# Shaping a minibinder against an archaeal DUF424 protein

The target is a DUF424 domain-containing protein from Archaea, possibly a single domain of it. Every structure and binding effect described here comes from computation, not experiment.

Target sequence: MLVRIHEVEQQGFKEIVVALCDTELIGKTLSDDFFVNPRFYQGEHLRNKRALDVIRGASMVNAIGNKSVSFLIKHGFVKENETVRIDGVMHAQIFVVEERRT

Starting binder sequence: PSEKEKIEVEILKELFIEAVDSVEAISEEIKKVTKEKLEKAKTFEELQYVMFNFSQKDPMAVVKLRDAVKKFVKKVKEMQ

The 80-residue binder rests mainly on its third and fourth helices. Helix 3 lies along the target's Asp33, Phe34, His91 and Gln93, while Lys37 of binder helix 2 forms a salt bridge with that aspartate. Helix 4 covers the target's Val8, Val17, Met60 and Phe95 and makes polar contacts with its Gln10 and Glu15.

Each mutant is built from and compared with the reference, the best design so far. Edits always refer to the binder.

## The aromatic contacts of helix 3

Problem: Binder Tyr49 hydrogen-bonds to target Asp33 and leans on Phe34 and Ile86. Binder Phe52 meets target Phe34, His91 and Gln93, and binder Val63 meets target Val8 and Met60. What does Y49K+F52N+V63N do?

Solution: The mutant is predicted to bind far more weakly, and no reliable placement emerges. Making all three positions more polar probably removes too much hydrophobic contact, though no single edit can be blamed.

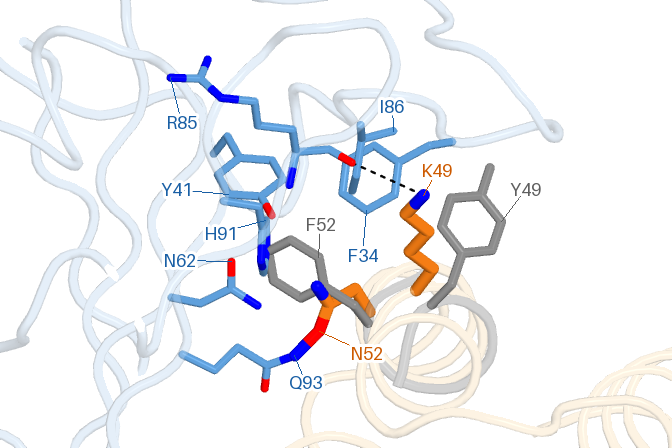
F52N and Y49K near target Phe34, Ile86, His91 and Gln93, with old side chains gray, new ones orange and target residues blue. In every panel, a dashed line is a polar contact in that particular model; the description keeps to bonds found in a majority of the models.

Problem: Binder Ser22 has no lasting target contact, Phe52 sits against target Phe34, His91 and Gln93, and binder Asp67 hydrogen-bonds to target Gln10. How does S22A+F52A+D67N fare?

Solution: It is computed to be unfavorable. Ala22 stays clear of the target, Ala52 reaches only His91, and Asn67 merely grazes Gln10. Binder Tyr49 also loses packing, so a generally thinner interface may be responsible.

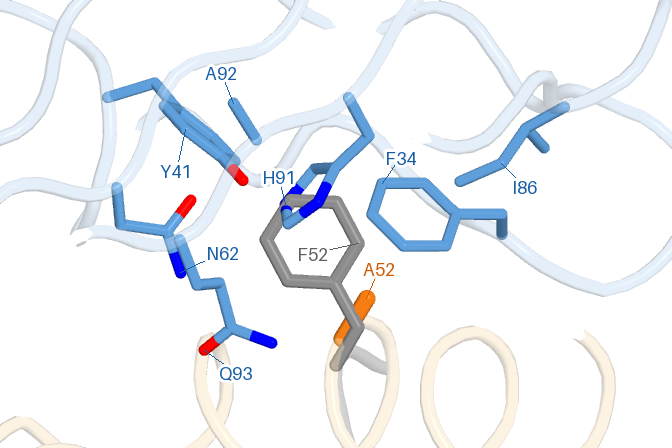
F52A beside target Phe34, His91 and Gln93.

Problem: Binder Gln56 hydrogen-bonds to the target backbone at Phe35 and Asn37, amid Phe34, Phe40 and Tyr41. What follows from shortening it with Q56N?

Solution: The edit is predicted to strengthen binding, and this mutant becomes the reference. Asn56 still bonds to the Phe35 backbone, links to Asn37 through its own backbone, and touches Phe40 and Tyr41. Binder Ser55 loses its bond to target Asn62. The shorter amide may pay less for being held still.

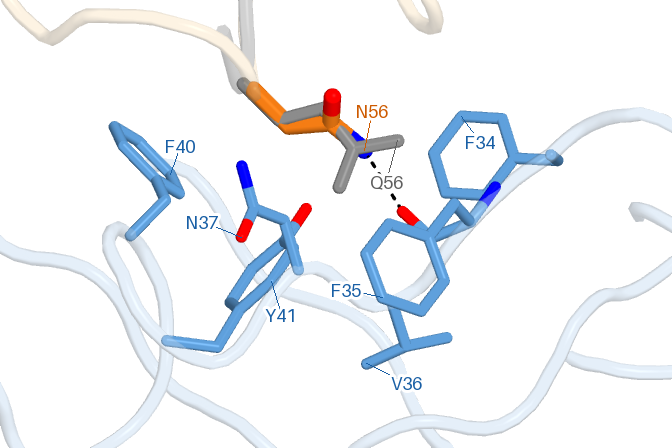
Q56N among target Phe34, Phe35, Asn37, Phe40 and Tyr41.

## The target's strand surfaces

Problem: Binder Val63 now nestles against target Glu15 and Met60. How is the larger side chain of V63L received?

Solution: Binding is predicted to be much weaker. Leu63 touches target Val8, Glu15 and Val17 but leaves Met60, and binder Lys64 loses its hydrogen bond to target Gln10. The extra bulk may disturb the seating of helix 4.

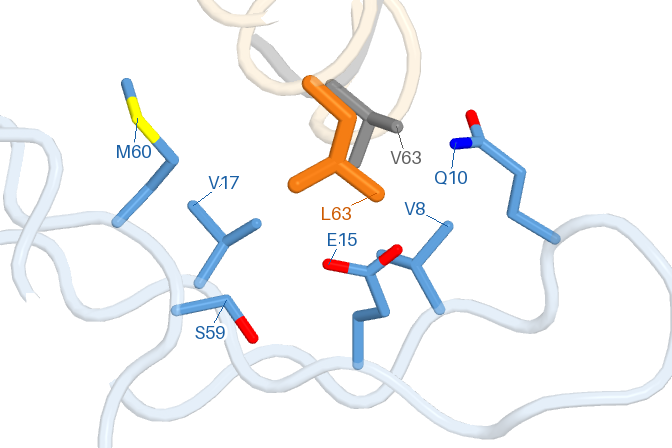
V63L near target Val8, Glu15, Val17 and Met60.

Problem: In the reference, binder Phe52 lies across target Val84, His91 and Gln93. What happens when F52R puts a charge there?

Solution: The mutant is predicted to bind far more tightly and takes over as the reference. Arg52 keeps those contacts and adds a hydrogen bond to His91. Its long stem likely stands in for the ring, while its charged tip suits a partly polar patch.

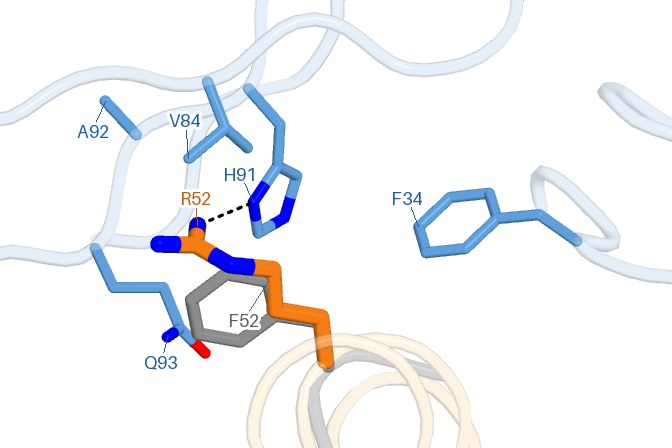
F52R against target Val84, His91 and Gln93.

Problem: Binder Val63 touches target Val8, Glu15 and Met60. V63T keeps its shape but swaps a methyl for a hydroxyl. Does that matter?

Solution: The swap is predicted to weaken binding. Thr63 only skims its target neighbours, and the bond from binder Lys64 to target Gln10 disappears. The site seems to need a nonpolar group as well as a compact one.

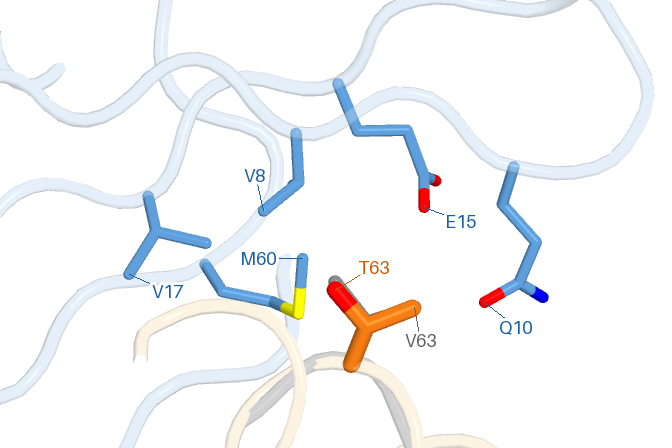
V63T near target Val8, Gln10, Glu15, Val17 and Met60.

## Around the target's Asp33 and Glu15

Problem: Binder Tyr49 hydrogen-bonds to target Asp33 and rests against Phe34 and Ile86. What is the effect of Y49N?

Solution: The mutant is predicted to bind worse. Asn49 keeps no lasting contact, binder Arg52 loses its bond to target His91, and binder Asn53 shifts its bond from the target's Asp33 backbone to Asp32. Asparagine is probably too short to replace either ring or hydroxyl.

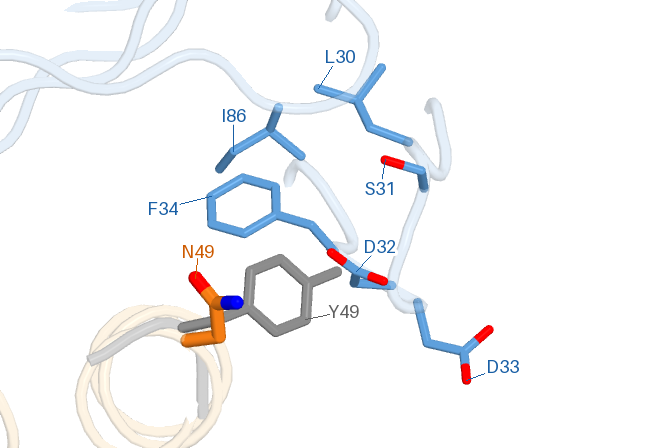
Y49N beside target Asp33, Phe34 and Ile86.

Problem: Binder Lys57 brushes target Asn37. Binder Arg66 pairs with target Glu15 and lies on Met60 and Phe95, while binder Asp67 bonds to target Gln10. What comes of K57R+R66E+D67L?

Solution: The combination is predicted to be strongly deleterious. Arg57 remains peripheral, Glu66 keeps the packing without the salt bridge, and Leu67 loses touch with the target. Repulsion from Glu15 is plausible, but is not tested alone.

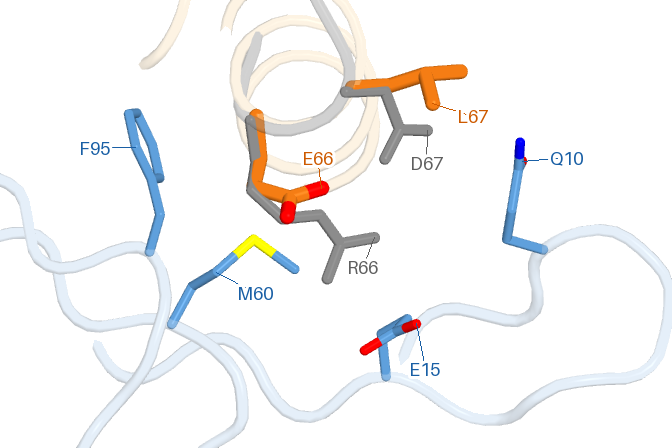
R66E and D67L near target Gln10, Glu15, Met60 and Phe95.

Problem: Binder Arg52 spans target Val84, His91 and Gln93. Binder Asn53 bonds to the target's Asp33 backbone and touches Phe34, and binder Arg66 pairs with target Glu15. How does R52Q+N53R+R66W compare?

Solution: This mutant is predicted to bind much more weakly. Trp66 extends to target Val97 and Glu98 but forms no salt bridge. Gln52 merely touches His91, Arg53 merely touches Phe34, and binder Tyr49 lets go of Asp33. The added surface apparently cannot repay the polar losses.

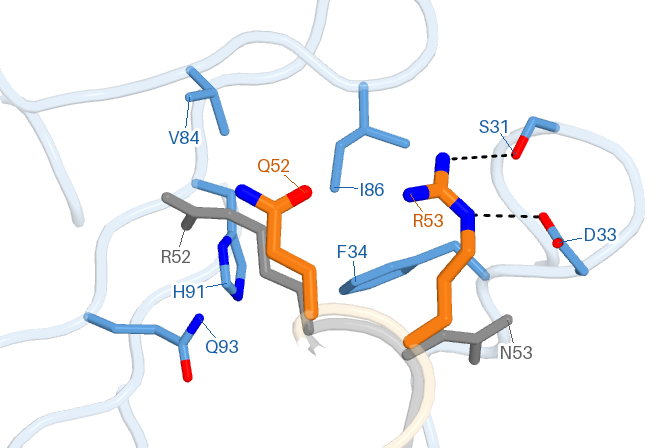
R52Q and N53R near target Asp33, Phe34, His91 and Gln93.

Problem: Binder Tyr49 holds target Asp33, Phe34 and Ile86; binder Val62 sits among target Val17, Phe40 and Met60; and binder Asp67 bonds to target Gln10. What about Y49L+V62M+D67H?

Solution: Together they are computed to be highly unfavorable. Met62 additionally reaches target Asn62 and Phe95, but Leu49 touches only target Asp32 and His67 makes no lasting contact. The lost hydrogen bonds may explain this, leaving methionine's own effect unknown.

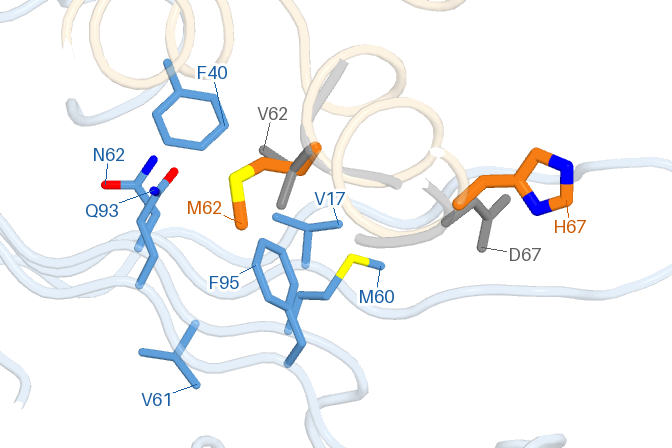
V62M and D67H, with target Val17, Phe40, Met60, Asn62 and Phe95.

Problem: Binder Asn53 bonds to the backbone of target Asp33 and touches Phe34. What does a ring do here, in N53F?

Solution: It is predicted to weaken binding sharply. Phe53 spreads over target Asp32, Asp33, Phe34 and Ile86 without the backbone bond, and binder Tyr49 loses its hold on Asp33 and Phe34. The new ring appears to compete with the tyrosine for space.

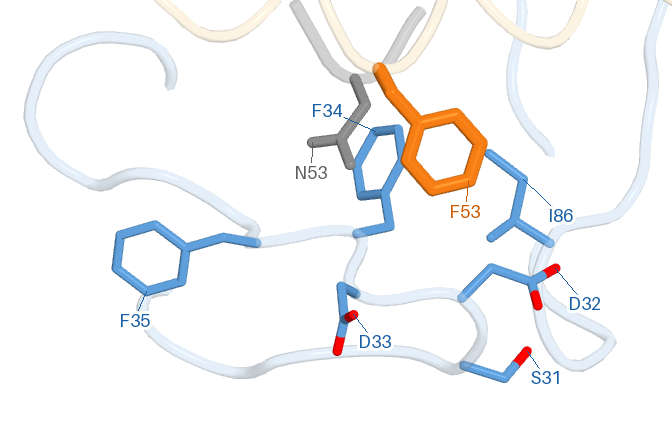
N53F against target Asp32, Asp33, Phe34 and Ile86.

## Rim and centre of the interface

Problem: Binder Lys57 makes only glancing contact with target Asn37. What does reversing its charge with K57E bring?

Solution: The edit is predicted to be neutral and is not kept. Glu57 gains a hydrogen bond to target Arg39 through its own backbone, but no salt bridge. This rim position probably depends little on charge.

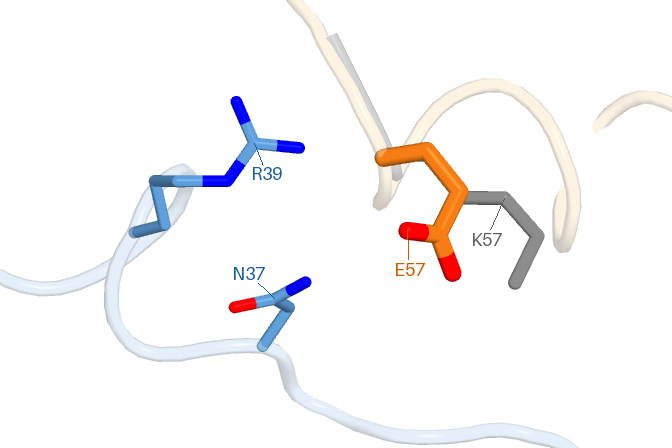
K57E near target Asn37 and Arg39.

Problem: Binder Arg52 bonds to target His91, Asn53 bonds to the target's Asp33 backbone, and binder Asp58, in a loop, grazes target Phe40. Where does R52G+N53H+D58E lead?

Solution: The mutant is predicted to bind far worse. Glu58 gains a salt bridge with target Arg39, and His53 bonds to the target's Asp32 backbone. However, Gly52 hardly meets the target, and binder Tyr49 releases Asp33 and Phe34. These central losses likely outweigh the gain at the rim.

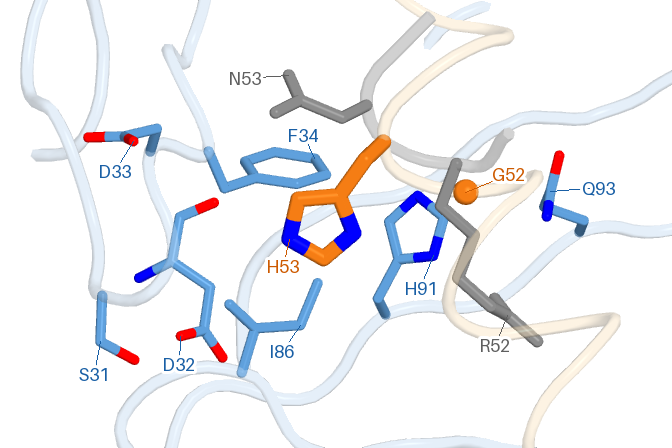
N53H and R52G near target Asp32, Asp33, Phe34, His91 and Gln93.

Problem: Binder Val63 rests against target Val8, Glu15 and Met60. How does the site respond to V63D?

Solution: The edit is predicted to be severely deleterious, and the binder finds no dependable position. A carboxylate here would probably be shielded from water by nonpolar neighbours and repelled by Glu15.

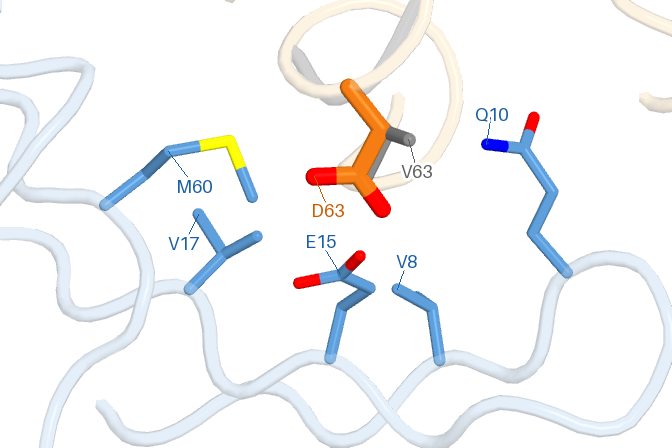
V63D, laid onto the reference's pose, near target Val8, Glu15, Val17 and Met60.

Problem: Binder Gln48 has no lasting contact, Lys57 brushes target Asn37, and binder Leu65 touches target Phe95. What is the result of Q48D+K57E+L65A?

Solution: The set is predicted to be beneficial, and all three edits enter the reference. Asp48 skims target Val84 and Gln93, Glu57 skims Asn37, and Ala65 still touches Phe95. Binder Val62 gains contact with target Asn62, and binder Lys37 pairs with target Asp33. These shifts give no clear explanation. K57E alone was predicted to be neutral, and the other edits are not isolated.

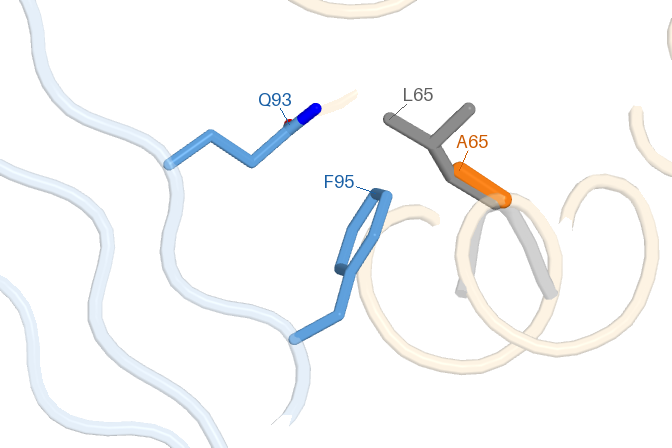
L65A beside target Gln93 and Phe95.

## Beside the target's His91 and Phe95

Problem: Binder Arg52 covers target Val84, His91 and Gln93 and hydrogen-bonds to the histidine. With the surroundings changed, how does the reversion R52F fare?

Solution: Much weaker binding is predicted. Phe52 touches target Phe34, Asn62, Ile86, His91 and Gln93, but the hydrogen bond is gone, as is the salt bridge between binder Lys37 and target Asp33. Broad packing seems no substitute for arginine's polar tip.

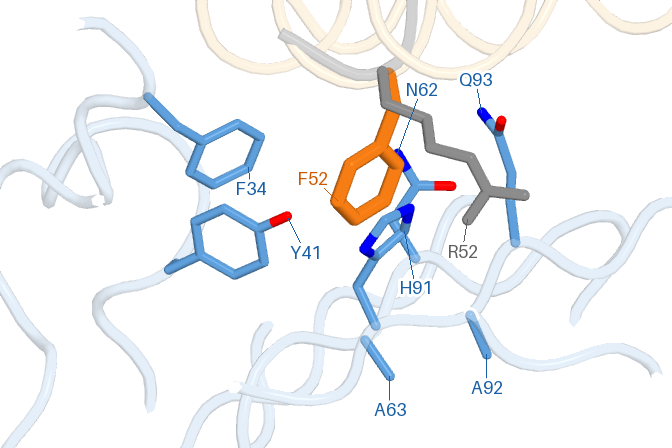
R52F among target Phe34, Asn62, His91 and Gln93.

Problem: Glutamine can also donate hydrogen bonds. What happens if R52Q alone replaces the arginine lying on target Val84, His91 and Gln93?

Solution: The edit is computed to be very unfavorable. Gln52 still bonds to His91 but no longer reaches Val84 or Gln93. That bond is apparently insufficient without arginine's length, its charge, or both.

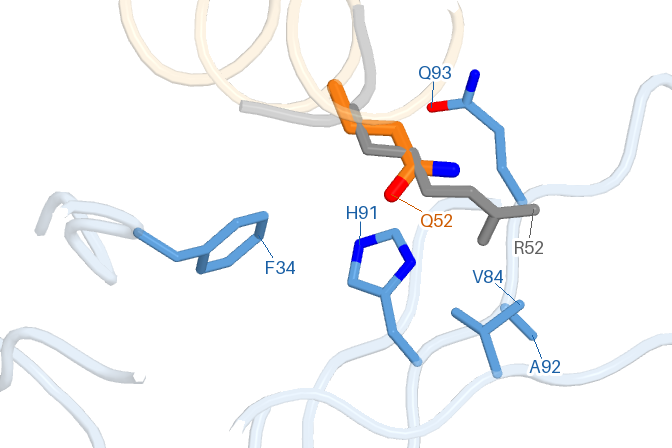
R52Q near target Val84, His91 and Gln93.

Problem: Binder Ala65 touches target Phe95. What changes when A65F offers it an aromatic partner?

Solution: Binding is predicted to be about the same, so alanine stays. Phe65 meets target Gln93 as well as Phe95, while binder Arg52 loses contact with Gln93. The gain and loss may cancel.

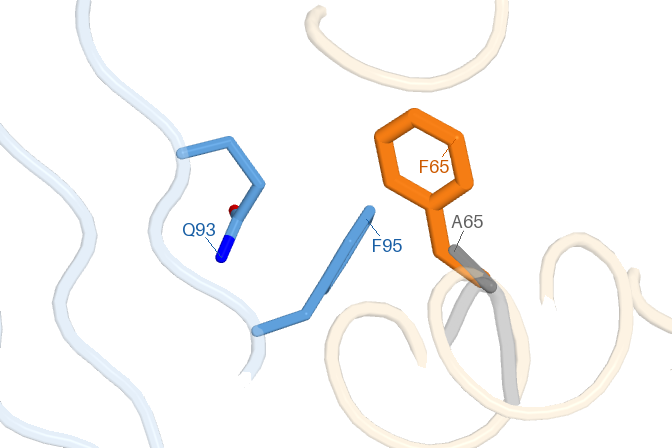
A65F beside target Gln93 and Phe95.

## What the target wants from a binder

The best design carries Q48D+F52R+Q56N+K57E+L65A. It has a confidently modelled interface and is predicted to bind far more tightly than the starting design.

Final binder sequence: PSEKEKIEVEILKELFIEAVDSVEAISEEIKKVTKEKLEKAKTFEELDYVMRNFSNEDPMAVVKARDAVKKFVKKVKEMQ

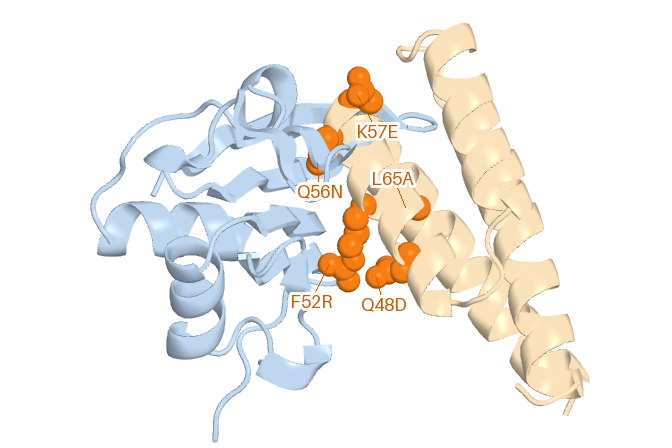
The whole final complex, with the target pale blue, the binder pale orange and side chains that differ from the start as orange spheres.

On binder helix 3, the predictions favor Arg52, which both spans the target's Val84, His91 and Gln93 and bonds to the histidine. They favor Tyr49, with a hydroxyl for target Asp33 and a ring for Phe34 and Ile86, and small amides at binder positions 53 and 56 for the nearby target backbone.

On helix 4, they favor compact, nonpolar Val63 against target Met60. Binder Arg66 and Asp67 are worth keeping for target Glu15 and Gln10, though they were changed only in combinations. Binder positions 57 and 65 appear tolerant.

The predictions argue against bulk at binder position 53, a larger or polar residue at 63, and a short replacement for Tyr49. Above all, they discourage trading well-placed polar contacts for extra hydrophobic surface.